# Side-chain swaps in a nanobody against a bacterial PIN domain

The starting design was a 125-residue nanobody set against a bacterial PIN domain-containing protein. The structures and binding outcomes described here are all predictions, with no measured affinities behind them.

Target sequence: MKRYLLDTHLIYWWMTADTRLGKATQEIIEQSEIVVSAASIWEMVLKNARGKLPLPPGTITEQFEAQDFVLLPILPRHIEAVRSLACAHADPFDRLLIAQSQDERLTLLTRDAAMLELRLDGVVKG

Starting nanobody: QVQLVESGGGSVQAGGSLRLSCAASGRGSRFYTMAWFRQAPGKERENVAVIDYNGDITYYAESVKGRFTISRDNAKNTVYLQMNSLKPEDTAVYYCAAIYFGLINPTDESGYAYWGQGTQVTVSS

Structure prediction before any mutation:
């Protein structure tokens, strides 16, 4: 079974059954081990605090665990690895996800065109 | 594909009991929020009960409090509605609904993405 690290938008679209996810990506998530980074949780919490992303009451970590998603903490080595990224992508959450995916040898699944245009091994359109 | 299949409906005399089941099947069928809704003839569909993944958050419509109990068995991906002290007013098609996430307004049907085809409950006086 393949292991995917999902970008934040894909996670949210899956959890809310948003049709933007698309059938192909839905099938990948259904058939794979899914990893959710604490970086994505942090991004969701910040967007929610700014009124930009609705979140349910209570702990959203529990809801990812209900999906049997694997939670990936942010470790100091993940943060240090950001310094070594040879890409110009500016979003700090996305940079951390890329660094984590490389360090943990996960395939990062994303729909972000800017990330995909980096042509990095292990960053795949989802 | 994900499916929700209700069972346990039927006809019963007033004062009787029925137990409805809703089995979720297919890949991705582990839902955080599950609910029962019902639609009586000529009425809008209404929420009956809601349960979260842990069973810690439950909601009941006022008309069913003390008579109906929602529960779930996560190992079987099944939610139940135990209906006691049934009244003719409980006659309706009962629908199971589900979503992967908690909802800000869990009694609003628009928040649920997955629905069963419904099971008829008829309570005769």
């Amino acid at each position: 079974m393949k292991r995917y690290l999902l970008d934040t938008h894909l996670i949210y679209w899956w959890m809310t059954a948003d049709t933007r996810l698309g059938k192909a990506t839905q099938e990948i998530i259904e058939q794979s081990e899914i990893v959710v980074s604490a970086a994505s949780i942090w991004e969701m919490v910040l967007k929610n605090a700014r009124g930009k992303l609705p979140l349910p009451p209570g702990t959203i970590t529990e809801q990812f665990e209900a999906q049997d998603f694997v939670l990936l903490p942010i470790l100091p080595r993940h943060i240090e690895a950001v310094r070594s990224l040879a890409c110009a992508h500016a979003d700090p959450f996305d940079r951390l996800l890329i660094a984590q995916s490389q360090d943990e040898r996960l395939t990062l699944l994303t729909r972000d065109a800017a990330m995909l245009e980096l042509r990095l091994d292990g960053v795949v359109k989802g | 594909q994900v499916q929700l299949v209700e069972s346990g409906g039927g006809s019963v005399q007033a004062g009787g009991s029925l137990r409805l089941s809703c089995a979720a099947s297919g890949r991705g069928s582990r839902f955080y929020t599950m609910a029962w809704f019902r639609q009586a003839p000529g009425k809008e569909r209404e929420n009956v009960a809601v349960i979260d993944y842990n069973g810690d958050i439950t909601y009941y419509a006022e008309s069913v409090k003390g008579r109906f109990t929602i529960s779930r068995d996560n190992a079987k991906n099944t939610v139940y509605l135990q209906m006691n002290s049934l009244k003719p007013e409980d006659t309706a098609v009962y629908y199971c609904a589900a979503i992967y996430f908690g909802l800000i307004n869990p009694t609003d049907e628009s928040g649920y993405a997955y629905w069963g085809q419904g099971t008829q409950v008829t309570v005769s006086s």

Residues are numbered sequentially along each chain, without an antibody numbering scheme. In the starting model, the nanobody's CDR3 loop laid I99, Y100, F101 and G102 across a surface that included target W14, M15, T16, Q63 and Q67. From CDR1, R27 lay against target E30 and Q31, R30 formed a salt bridge with target D68, and Y32 met target E62 and Q63. From CDR2, Y53 touched target A66 and N54 hydrogen-bonded to target E62.

A script chose the swaps, all of them in the nanobody. Each variant was built on and compared with the baseline, meaning the best design up to that point.

1. Y100F removed the hydroxyl from a CDR3 tyrosine that rested against target W14, M15 and Q67. Compared with the baseline, the swap was predicted to reduce affinity, and Y100 stayed. The variant could not be placed reliably on the target. The tyrosine had shown no hydrogen bond to the target, so its contacts did not explain the loss.

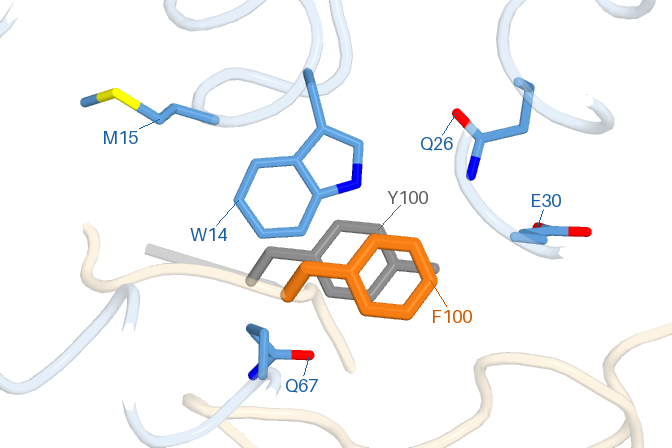
Y100F near target W14, M15, Q26, E30 and Q67, with the old side chain in gray, the new one in orange and target residues in blue. These views use one predicted model apiece and draw its polar contacts as dashes; the discussion ignores those that don't recur across predictions.

2. G102A added a methyl group to a CDR3 glycine whose backbone hydrogen-bonded to target Q63. With alanine in the sequence, predicted affinity was higher, and this became the baseline. A102 kept the hydrogen bond and gained contact with target P57. The pose also shifted: nanobody F101 reached target W14 and F64, and I99 reached target A17. In exchange, R27 stopped resting on target E30, R30 lost a backbone hydrogen bond to target Q67, and Y53 left target A66. The methyl probably offered the proline a small nonpolar partner while making the loop less flexible.

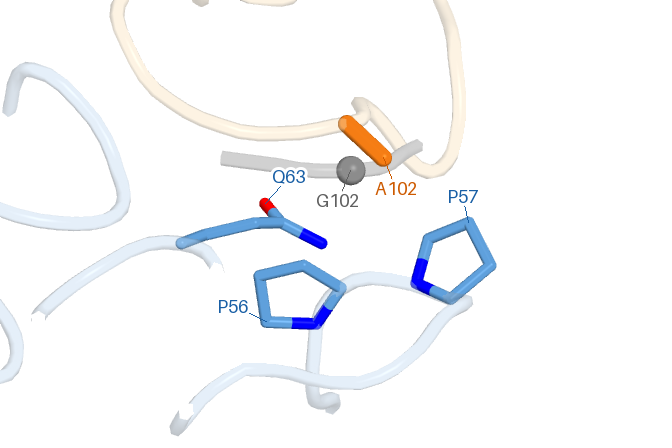
G102A beside target P56, P57 and Q63.

3. Y114F took the hydroxyl off another CDR3 tyrosine, which in the current pose lay against target E30 and hydrogen-bonded to it. The computed result was a setback, and the swap was dropped. F114 only grazed target A17. Nanobody R27 and Y53 regained their contacts with target E30 and A66, but I99 lost target A17 and F101 lost target Q67. Phenylalanine cannot donate a side-chain hydrogen bond to a carboxylate, so the hydroxyl had likely been holding this edge in place.

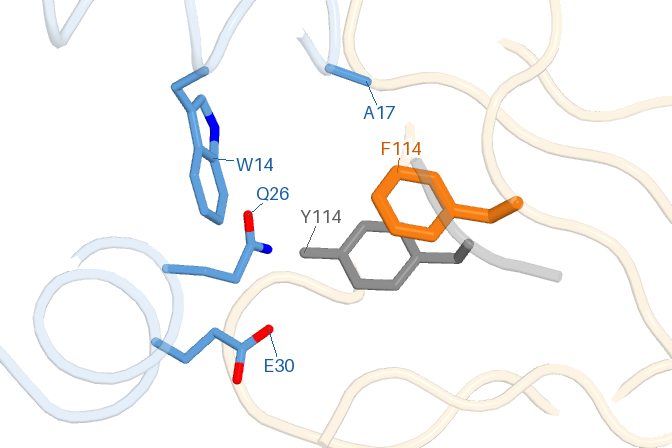
Y114F with target W14, A17, Q26 and E30.

4. F101L put leucine in place of the CDR3 ring nestled among target W14, M15, Q63, F64 and Q67. The modelled effect on binding was strongly detrimental, so F101 remained. No convincing arrangement of the complex emerged. Leucine is hydrophobic too, but it is smaller and lacks a flat face, and it probably could not span the same site.

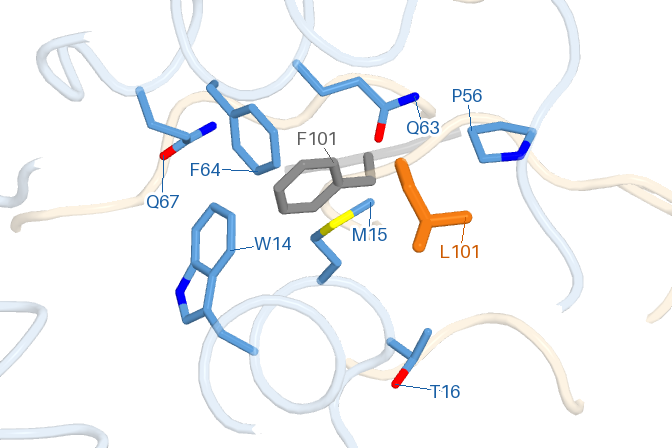
F101L among target W14, M15, T16, P56, Q63, F64 and Q67.

5. Y100F was tried again, now with A102 present and the tyrosine touching target W14 and Q67. The swap was predicted to be favorable for binding and joined the baseline. F100 kept the same partners, so the contacts offered no clear explanation. The opposite outcome in the first variant suggests that the value of the hydroxyl depended on the surrounding loop and pose. A swap rejected in one background can be worth retesting in another.

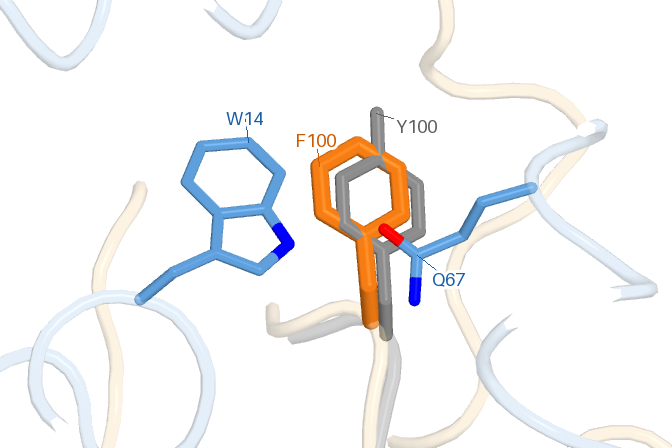
Y100F against target W14 and Q67.

6. I104L moved the branch point of a CDR3 side chain that ran along target loop residues P54, L55 and P56. Predicted binding went down relative to the baseline, and isoleucine was kept. L104 touched target P57 instead, while nanobody F101 picked up target P56. The two residues are isomers, so the fit to this loop seemed to depend on shape as well as hydrophobicity.

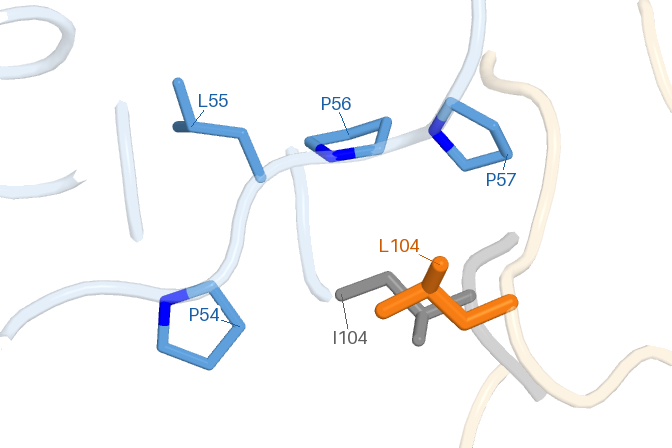
I104L along target P54, L55, P56 and P57.

7. R30Y replaced the CDR1 arginine that leaned on target Q67 and formed a salt bridge with target D68. The swap was predicted to reduce affinity sharply and was discarded. The model no longer settled on a dependable pose. Tyrosine carries no positive charge to pair with aspartate, making the lost salt bridge a plausible cause.

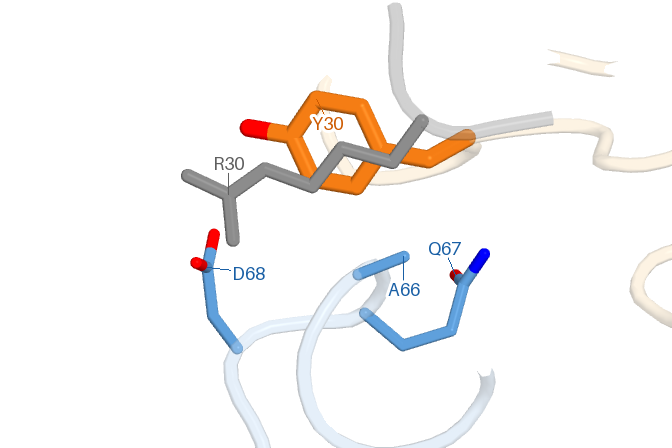
R30Y near target A66, Q67 and D68.

8. R27K exchanged one positive residue for another in CDR1, where the arginine lay against target E30 and hydrogen-bonded to the backbone of target E30, S32 and Q67. Once lysine was in place, computed affinity was much lower, so R27 stayed. K27 touched only target M1, and nanobody framework residue V2 lost its contact with target E30. Charge alone was apparently not enough. Arginine's broad guanidinium group can reach several backbone carbonyls at once, which lysine's single amine does less readily.

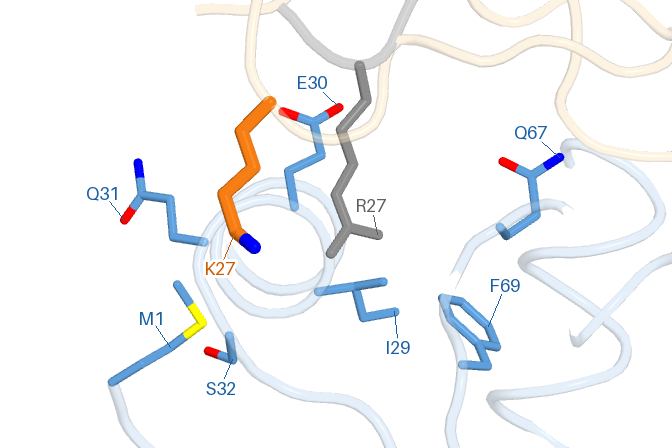
R27K with target M1, I29, E30, Q31, S32, Q67 and F69.

9. L103Y placed a phenol ring at a CDR3 position where leucine only brushed target P57. The prediction was a large setback, and the baseline stood. The variant had no trustworthy binding pose. Losing so faint a contact hardly accounts for that, though the larger ring may have disturbed the loop carrying nanobody F101 and A102.

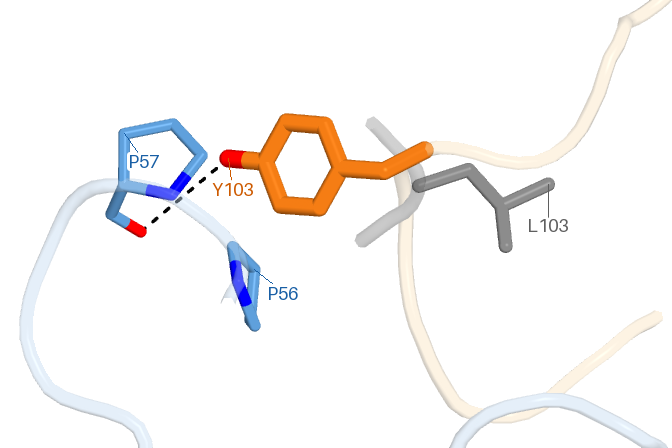
L103Y near target P56 and P57.

10. A102Y enlarged the CDR3 alanine that sat against target P57 and hydrogen-bonded through its backbone to target Q63. Its predicted effect on binding was severely detrimental, and alanine was retained. The model could not dock the variant with confidence. Since glycine had been accommodated and alanine favored, the space here probably holds a methyl group but not a ring.

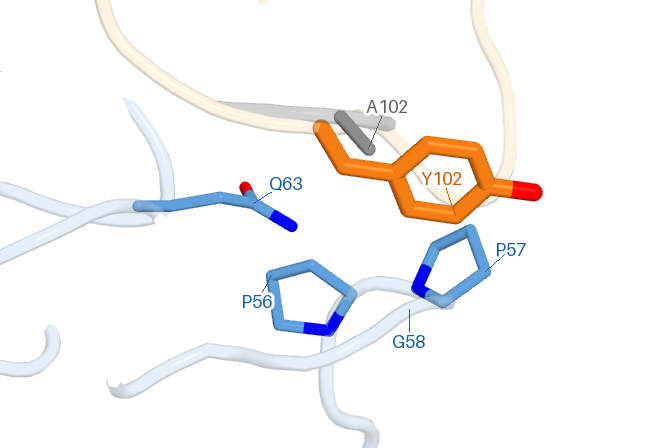
A102Y laid onto the earlier design's pose, with target P56, P57, G58 and Q63.

11. I104V trimmed a carbon from the CDR3 isoleucine lining target P54, L55 and P56. This was computed to be highly unfavorable for binding and was not carried forward. Like leucine, valine ended up against target P57, with nanobody F101 gaining target P56. Valine keeps isoleucine's branching and leucine keeps its size, yet neither held the original contacts, which suggests that the site needs both features.

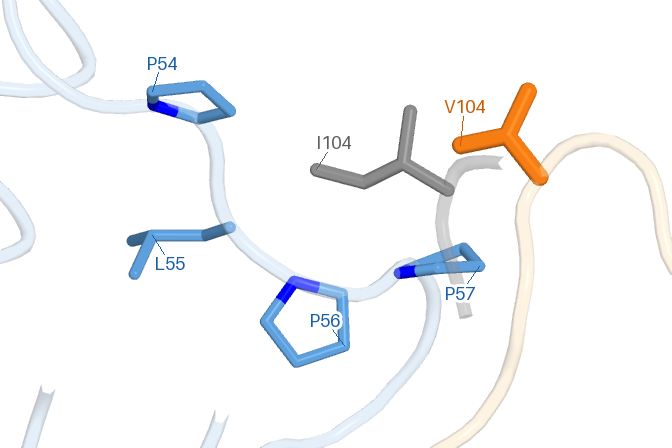
I104V along target P54, L55, P56 and P57.

12. Y32H substituted a smaller, more polar ring for the CDR1 tyrosine resting on target Q63. Predicted binding was about flat, and the baseline kept Y32. Histidine made the same contact, so either ring seemed able to cover this glutamine.

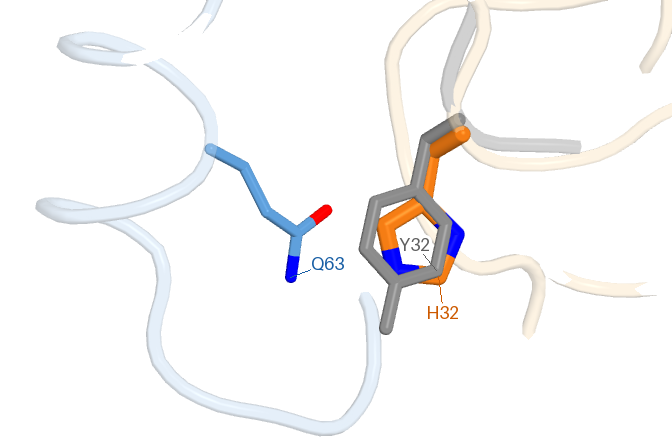
Y32H beside target Q63.

13. F101T introduced a small polar residue at the CDR3 position surrounded by target W14, M15, Q63, F64 and Q67. Against the baseline, it was predicted to weaken affinity greatly and was set aside. As with leucine, the nanobody found no reliable seat. Both replacements were smaller and nonaromatic, supporting the idea that this site needs the bulk and flat surface of a ring.

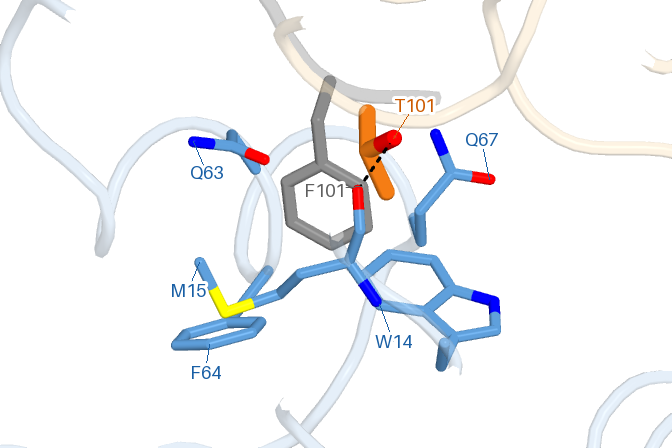
F101T among target W14, M15, Q63, F64 and Q67.

14. Y53R brought a positive charge to CDR2, replacing a tyrosine that no longer made any consistent contact with the target. With arginine in the sequence, expected affinity was higher, and the variant became the baseline. R53 formed a salt bridge with target E62, and nanobody F101 added a contact with target P56. The gain likely came from giving an idle position a long, charged side chain that could reach a nearby acid.

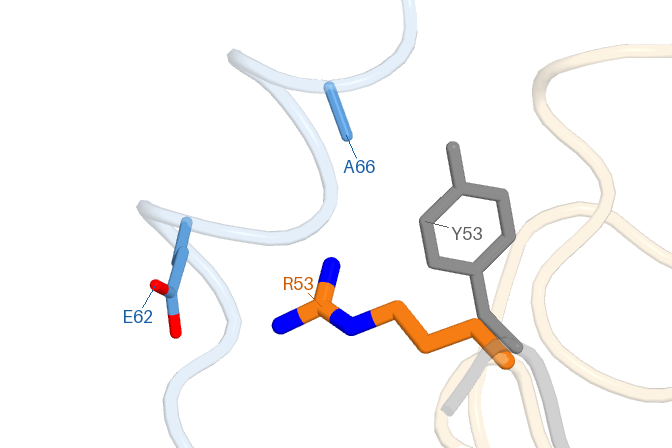
Y53R near target E62 and A66.

15. A102Y was retested with R53 present, the alanine still touching target P57 and bonding through its backbone to target Q63. The computed outcome was a major setback, and A102 stayed. Again no credible pose was found. The new salt bridge presumably did nothing to make room for a ring in CDR3.

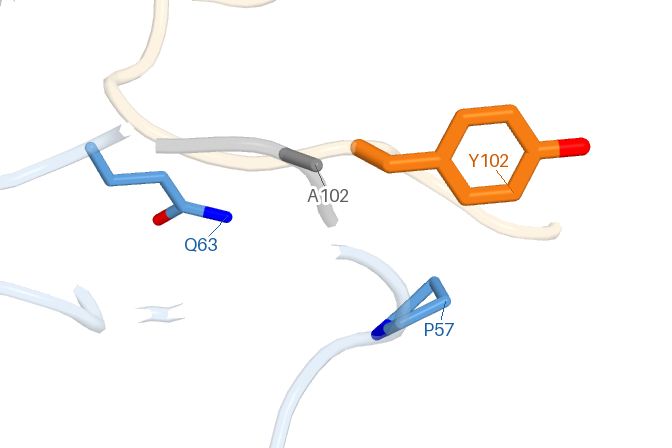
A102Y beside target P57 and Q63.

The best design overall carried G102A, Y100F and Y53R. It was predicted to bind far better than the starting nanobody, with a confidently modelled interface.

Final nanobody: QVQLVESGGGSVQAGGSLRLSCAASGRGSRFYTMAWFRQAPGKERENVAVIDRNGDITYYAESVKGRFTISRDNAKNTVYLQMNSLKPEDTAVYYCAAIFFALINPTDESGYAYWGQGTQVTVSS

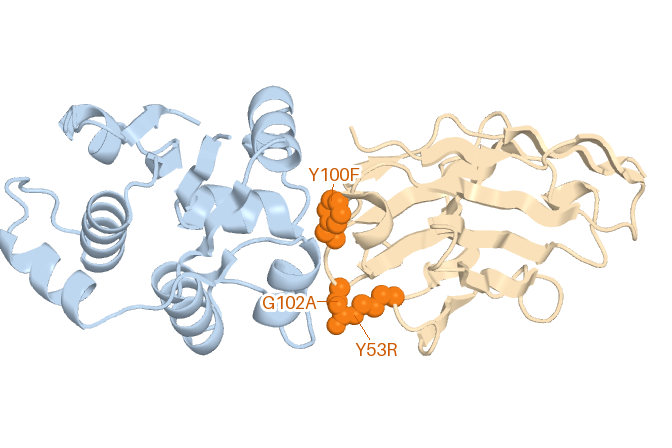
The whole final complex, with the target in pale blue, the nanobody in pale orange and side chains that differ from the start as orange spheres.

For this target, the predictions favored a closely fitted, hydrophobic CDR3. Its center was nanobody F101, an aromatic ring among target W14, M15, P56, Q63, F64 and Q67. Beside it they favored a small alanine at 102 against target P57, isoleucine at 104 against target P54 and L55, and phenylalanine at 100 once A102 was present.

Around that core, they favored specific polar partners: nanobody R27 for the target backbone at E30 and S32, R30 for target D68, R53 for target E62, and Y114 for hydrogen bonds to target Q26 and E30. Position 32 accepted either tyrosine or histidine. The changes predicted to be worth avoiding were shrinking 101, putting tyrosine at 102 or 103, reshaping 104, removing the charge at 30 or the hydroxyl at 114, and treating lysine as a stand-in for arginine at 27.